The target is a lumazine-binding protein from Rheinheimera.

Target sequence: MKSFVLSVALLFAFNSVPAKAQSTDAELVQQVIQSAYIDGFANLVDISAMERGFHPSFEVLRLKDGNVEKTPIAHWIAGAKKRVENAAGAAPQIIYTGKYLQLDVTGSVAVSKLEVYKSDKLAYTDYLSLYKFDEGWRIVSKVSHSH

Starting minibinder: DKEKKKILLKQMIIVLEEIRILMAEIEAVKNKIKEYPDKNTKKYKRILEKLEKKIEELREVYRKLRKELQKLQN

Here is the predicted structure of the unmutated complex.
Amino acid sequence: MKSFVLSVALLFAFNSVPAKAQSTDAELVQQVIQSAYIDGFANLVDISAMERGFHPSFEVLRLKDGNVEKTPIAHWIAGAKKRVENAAGAAPQIIYTGKYLQLDVTGSVAVSKLEVYKSDKLAYTDYLSLYKFDEGWRIVSKVSHSH
Amino acid sequence: DKEKKKILLKQMIIVLEEIRILMAEIEAVKNKIKEYPDKNTKKYKRILEKLEKKIEELREVYRKLRKELQKLQN
Repeated sequence: MKSFVLSVALLFAFNSVPAKAQSTDAELVQQVIQSAYIDGFANLVDISAMERGFHPSFEVLRLKDGNVEKTPIAHWIAGAKKRVENAAGAAPQIIYTGKYLQLDVTGSVAVSKLEVYKSDKLAYTDYLSLYKFDEGWRIVSKVSHSH
Repeated sequence: DKEKKKILLKQMIIVLEEIRILMAEIEAVKNKIKEYPDKNTKKYKRILEKLEKKIEELREVYRKLRKELQKLQN
């Protein structure tokens, strides 16, 4: 009888432990952008985060001389690897940070507007598009303004 | 607050430098495994596992510093 009462007390003690807060879709989208784009691509903290957060069909769409130039994710990943090789263990002189201005989620579609800073200087305004796939949110396109 | 931001940014740069050094070491070990597949492969794989554990520890330090910086930028 005493061990049964003790077991019930342990169940109530577990109920008083804060449960992990579940992230909203907006928070999950921001986390994907932060890990894959800012930490992965821009700061080169973990290039494999790019493979997890960018969809294989991802393209950067650049306006050039009245046309759209497309860069696929594979070229971005190769470029990130080359930036690491060229740095040859040198410290980065600049840290990139993101300021998230807008995030719209409708069902399995999202768009984010963010400002990207080189240290304290505004460098880019980016618009990122995402879909929610079975494995989670992934970035599928980017258009940008350079400042 | 402005001074705290500068300190955090400097700390993040230091951690990134260490991460970059480890990335280069990891690639060198992977190349050794490819070049000499029959010789000392278990030794190099064990070295690789240790380096990968160490770089992930530094990535966690980076993420903690980034979270602290985000609190100041809010």

All structures here are computed, and the effect of each mutation is inferred from how a prediction rates the interface, not measured.

## Variant 1

The binder mutations I19M/I21V/R59M score far below the starting design. R59, on the binder's second helix, hydrogen bonds to the backbone of target V45 and forms a salt bridge with target D46. Methionine can do neither. On the first helix, position 21 has no steady contact. The binder shifts, and M19 and M59 both end up against target L44. The lost polar contacts are a likely cause, though the three mutations can't be separated here.

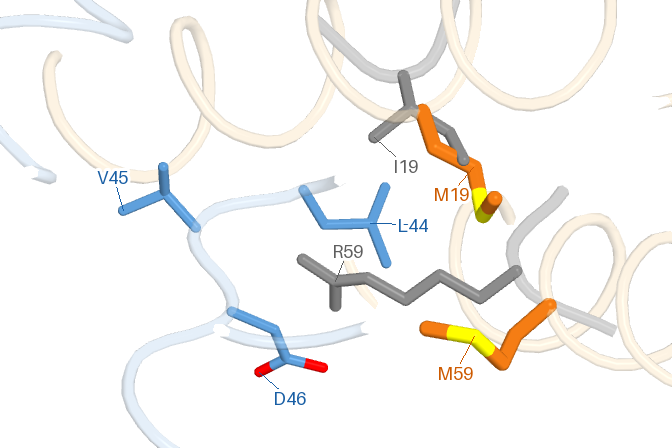
R59M and I19M beside target L44, V45 and D46, with old side chains in gray, new ones in orange and target residues in blue. Here and below, any dashes link polar atoms that lie close in one sampled model; the description keeps to bonds found in a majority of the models.

## Variant 2

Q73E makes no real difference to the prediction. Q73, at the end of the second helix, only grazes target T97, and the glutamate makes no lasting contact. The starting design stays.

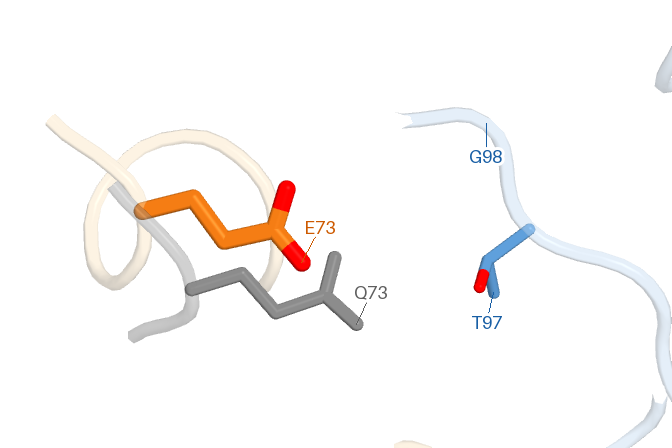
Q73E near target T97 and G98.

## Variant 3

I13M/R59M/R66K is strongly disfavored by the calculation. In the starting design, I13 on the first helix rests on target I95, while R59 and R66 on the second pair with target D46 and D39. The variant has no reliable binding pose, so its contacts can't be read, but it shares R59M with variant 1.

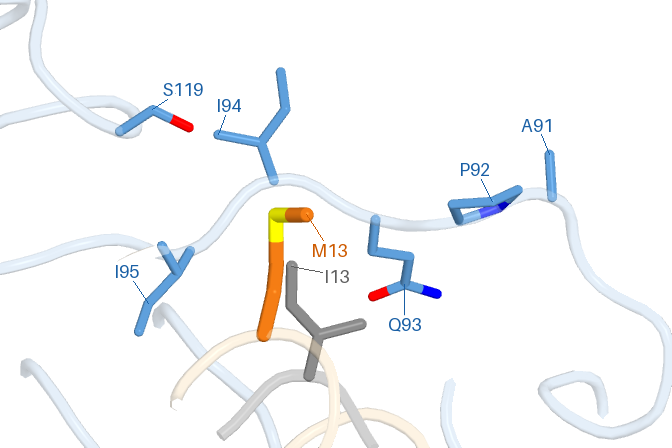
I13M beside target A91 through I95 and S119.

## Variant 4

I21T/Y62R/R66E comes out behind the starting design. Y62, on the second helix, lies against target V45 and hydrogen bonds to target D39 and N43. R62 keeps only the D39 contact, now a salt bridge, while E66 gives up its own bridge to that residue. T21 stays out of the interface. The binder shifts, and a relocated charge pair apparently can't make up for what is lost.

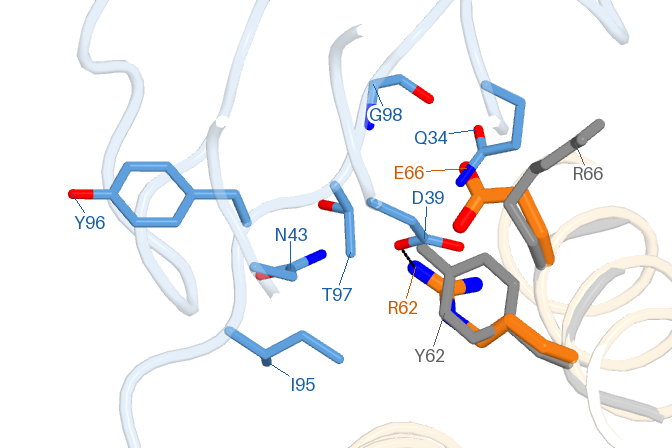
Y62R and R66E near target Q34, D39 and N43, with the old binder laid onto the new pose.

## Variant 5

I21L scores level with the starting design. The leucine reaches G89 in a target loop, where isoleucine had no steady partner, but this peripheral contact seems to add little and the mutation is not kept.

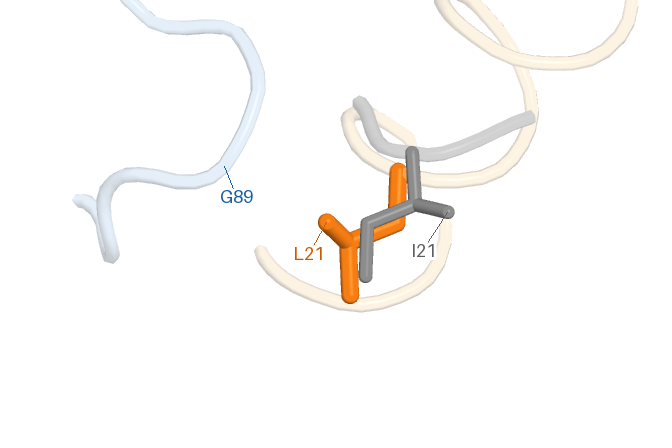
I21L beside target G89.

## Variant 6

R59S is predicted to weaken binding sharply. Serine only brushes target V45, losing the backbone hydrogen bond, the packing and the salt bridge to target D46. This single mutation shows that R59 matters, though not which of its contacts matters most.

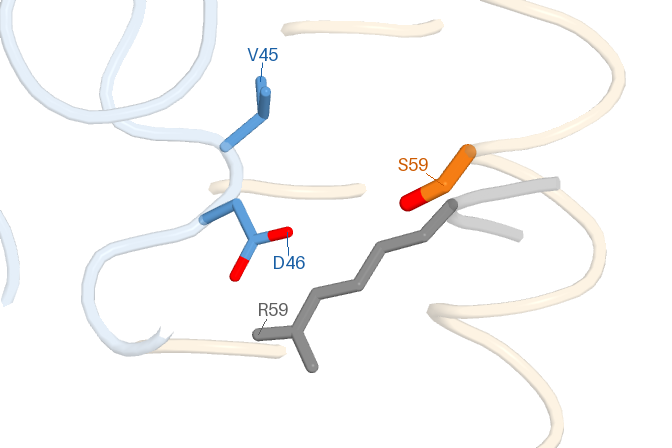
R59S beside target V45 and D46.

## Variant 7

M23Y scores above the starting design. M23, on the first helix, sits against target I47 and V84. Tyrosine keeps both contacts, adds target D46 and hydrogen bonds to the backbone of target I47. The site probably suits a ring that covers nonpolar side chains while its hydroxyl reaches the main chain. This becomes the best design so far.

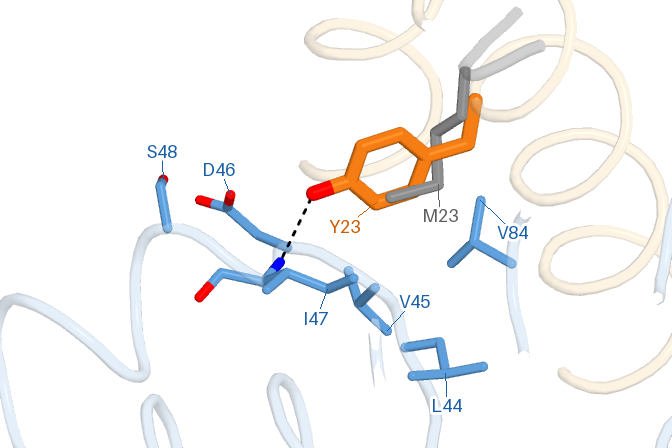
M23Y with target L44 through S48 and V84.

## Variant 8

E25Q/K42E/I47R leaves the prediction about where it was. E25 is on the binder's first helix, and K42 and I47 are on its second. None has a steady target contact before or after, which likely explains why even a charge reversal passes unnoticed. These mutations are not kept.

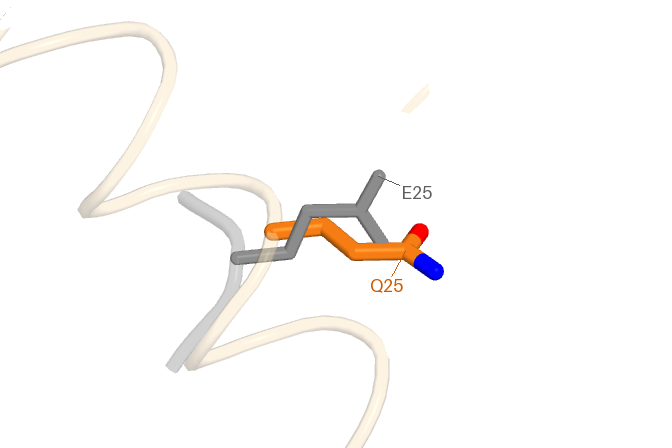
E25Q, with no target residue close enough to draw.

## Variant 9

L9K/R20M/Q70M is predicted to strengthen binding over the M23Y design. Early in the first helix, position 9 trades packing on target I95 for a salt bridge with target D120. Farther along, M20 gives up arginine's hydrogen bonds to target Q93 and the N43 backbone, and lies against target L44, V84 and G89, a nonpolar patch that plausibly suits it. On the second helix, M70 loses the hydrogen bond to target Q34 and makes only glancing contacts.

The binder also shifts, bringing its Y23 hydroxyl to the backbone of target L44. No one mutation can take the credit, and all three join M23Y in the best design so far.

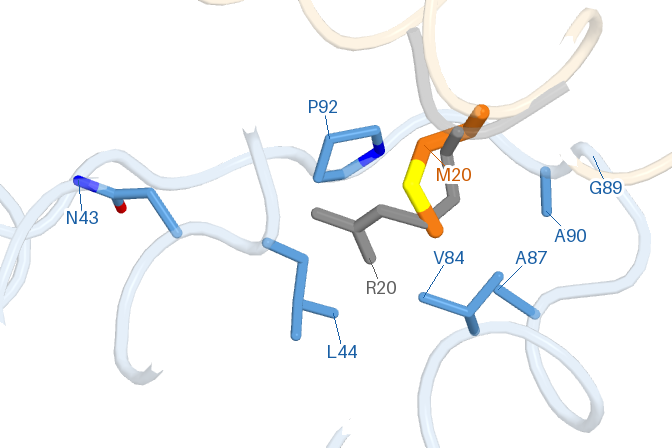
R20M among target N43, L44, V84, A87 and G89.

## Variant 10

Y62E falls far behind the best design so far. The tyrosine was covering target V45 and hydrogen bonding to target N43, and with glutamate the prediction finds no convincing pose. An acid near target D39 may be unwelcome, but arginine here was also part of a disfavored variant, so losing the ring is the simpler shared explanation.

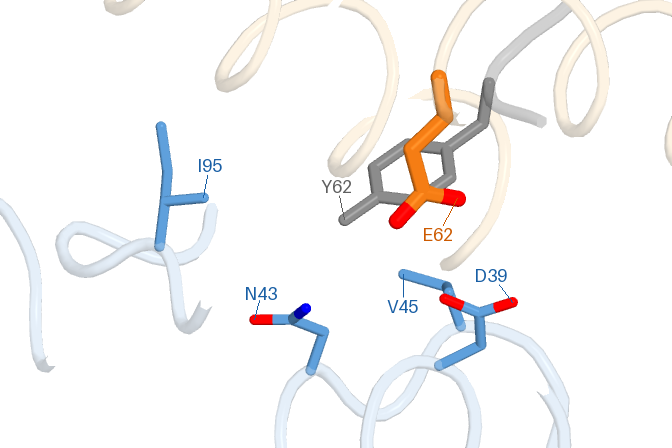
Y62E near target D39, N43, V45 and I95.

## Variant 11

I19V/M20A/R59Q scores about the same as the best design so far and is not adopted. In a shifted pose, V19 packs against target V45, and A20 touches target A87 in place of methionine's broader patch. Q59 loses the salt bridge to target D46 but, unlike serine or methionine, keeps the hydrogen bond to the target's V45 backbone. That bond may be the more important of the two, although the other mutations could be compensating.

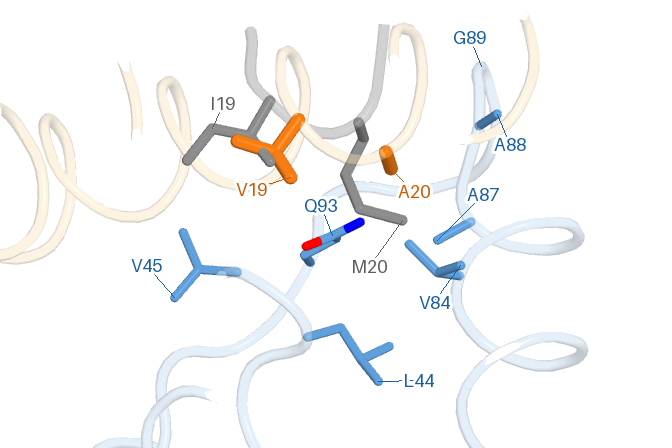
M20A and I19V near target L44, V45, V84 and A87.

## Variant 12

K9G is disfavored relative to the best design so far. Glycine loses the salt bridge to target D120 and hardly reaches target I95. The binder shifts, and its R63 also loses a bridge to target D46. The lysine appears useful, though glycine's poor fit in helices could contribute too.

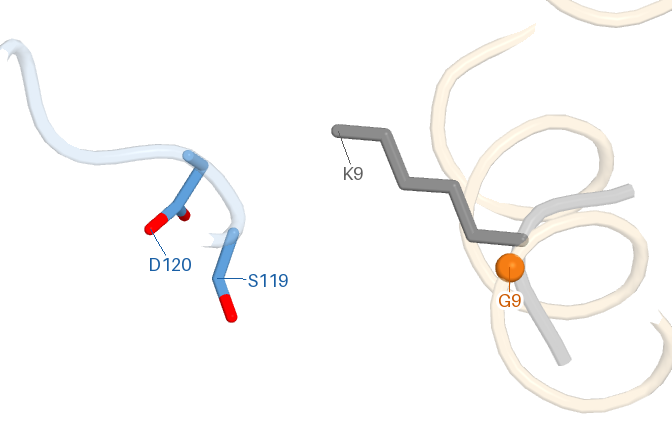
K9G near target S119 and D120.

## Variant 13

E17K/R59Q/R63E scores below the best design so far. On the first helix, E17 rested on target A91, whereas K17 only skims that loop. Q59 again keeps its backbone hydrogen bond, but with R63E on the second helix, both salt bridges to target D46 are gone. Losing one may be tolerable and losing both costly, though the effect of K17 can't be separated out.

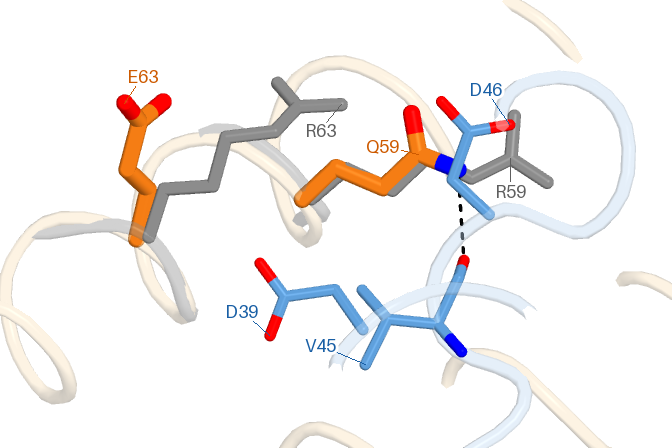
R59Q and R63E near target D39, V45 and D46.

## Variant 14

K9Y/R59W/M70Y comes out far behind in the prediction. Y9 replaces the salt bridge with packing and hydrogen bonds around target S119 and D120, and Y70 hydrogen bonds to the backbone of target G98. But W59 lies on target D39 and V45 with neither of arginine's polar contacts, and the shift in pose takes binder I13 off target I95. The new contacts seem not to compensate for these losses.

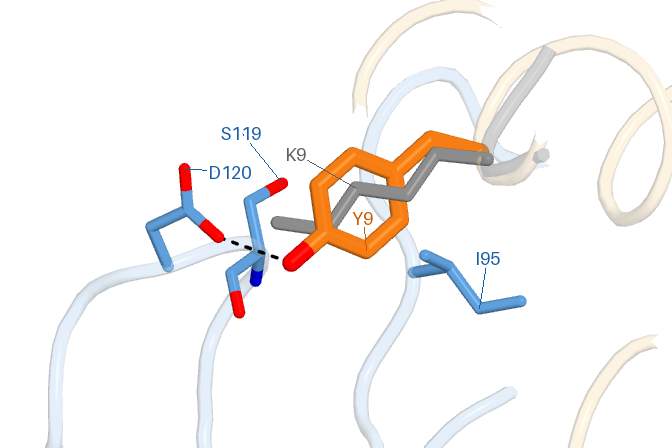
K9Y beside target I95, S119 and D120, with the old binder laid onto the new pose.

## Variant 15

R59M on its own scores far below the best design so far. Methionine still packs against target V45 and D46, but the backbone hydrogen bond and salt bridge disappear, so filling the space is evidently not enough. Since glutamine did better in variant 11 without a charge, the hydrogen bond is the likelier requirement. R59M could also explain much of the drop in variants 1 and 3.

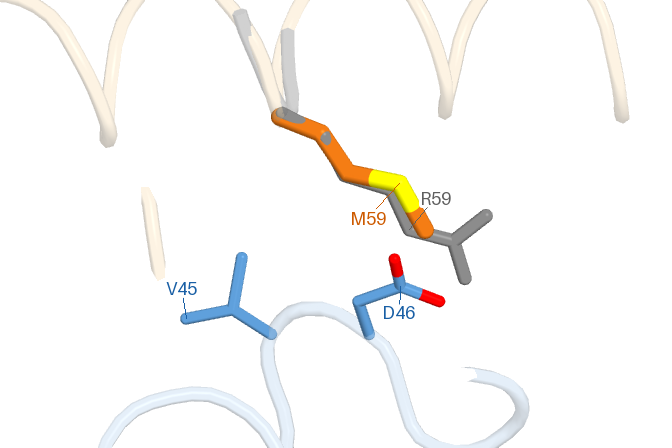
R59M beside target V45 and D46.

## Variant 16

E17D is neither favored nor disfavored. The shorter acid exchanges packing on target A91 for a hydrogen bond to that residue's backbone. It looks like an even trade, and E17 stays.

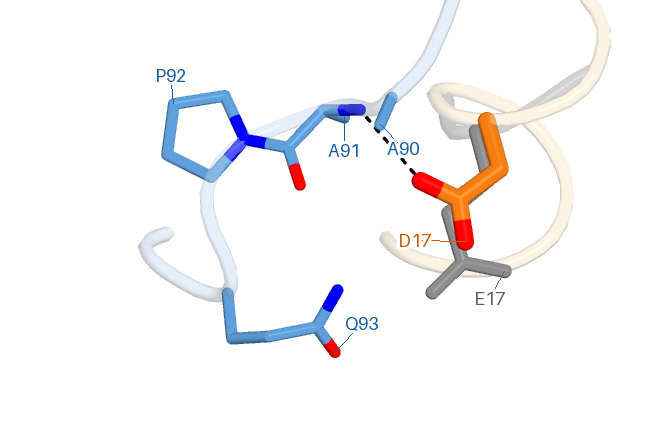
E17D beside target A90 through Q93.

## Variant 17

R66T leaves predicted binding essentially unchanged. Threonine still packs against target Q34 but loses the salt bridge to target D39, which therefore seems dispensable. That makes the lost bridge at position 66 a less likely culprit in variant 4. R66 is retained.

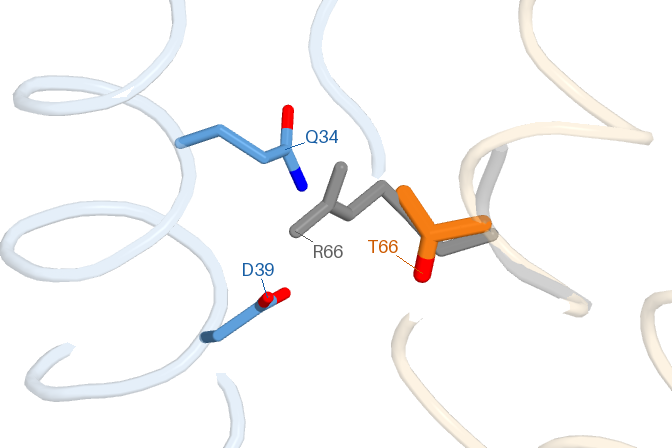
R66T near target Q34 and D39, with the old binder laid onto the new pose.

## Variant 18

L16Q/Y62K/L69Y is predicted to weaken binding greatly. L16, on the first helix, sat against target V45 and P92, and Y62 also covered target V45, while L69 on the second helix only grazed target T97. No dependable pose emerges. Replacing two side chains around that valine with polar ones is a plausible cause, consistent with the other Y62 variants.

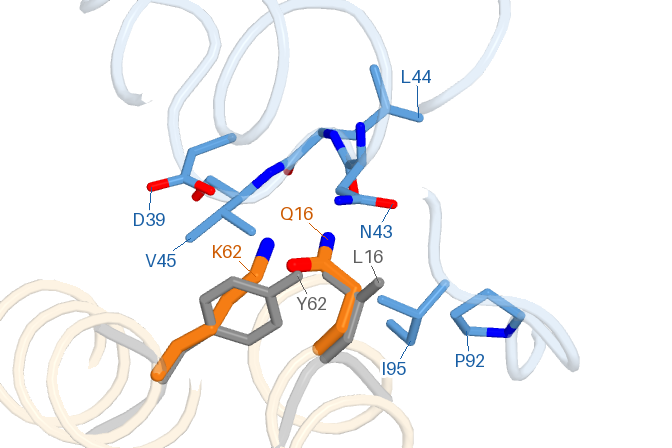
L16Q and Y62K near target D39, N43, V45 and P92, with the variant laid onto the earlier design's pose.

## The overall best design

The best design is variant 9, which carries L9K/R20M/M23Y/Q70M. It scores far above the start, and its interface is predicted with confidence.

Final sequence: DKEKKKILKKQMIIVLEEIMILYAEIEAVKNKIKEYPDKNTKKYKRILEKLEKKIEELREVYRKLRKELMKLQN

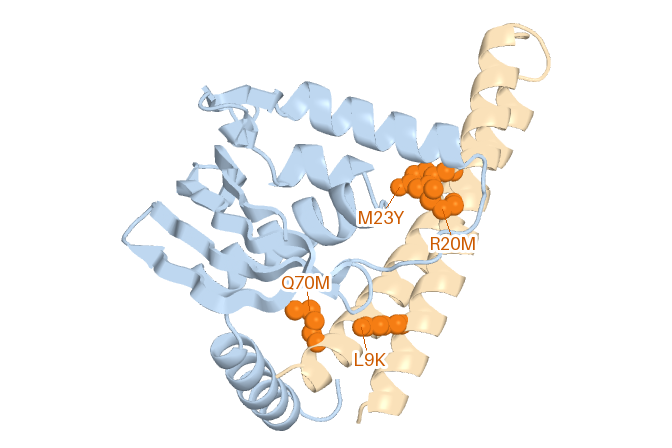
The final complex, with the target in pale blue, the binder in pale orange and the side chains that differ from the start as orange spheres.

## What this target wants

The predictions favor a binder that grips the target's L44 to D46 loop through both its side chains and its backbone. Binder position 59 needs a hydrogen bond donor that reaches the backbone of target V45: arginine, or glutamine in some contexts. Tyrosine is favored at 62, covering target V45 and bonding to target N43, and at 23, lying on target V84 and bonding to the backbone of target L44, V45 and I47.

Nonpolar binder residues surround these anchors, with M12 and I13 on target I95, L16 on target V45 and P92, and M20 on target L44 and V84, though none is tested alone. Lysine at 9 pairs with target D120, and keeping at least one arginine against target D46 looks prudent. Binder positions 21, 25, 42, 47, 66 and 73 tolerate at least some changes, as does 17 between the two acids.

The calculations argue against serine or nonpolar side chains at 59, a charged residue in place of Y62, and glycine at 9. Extra contacts at the edges are not predicted to rescue a design that gives up the central loop's hydrogen bonds.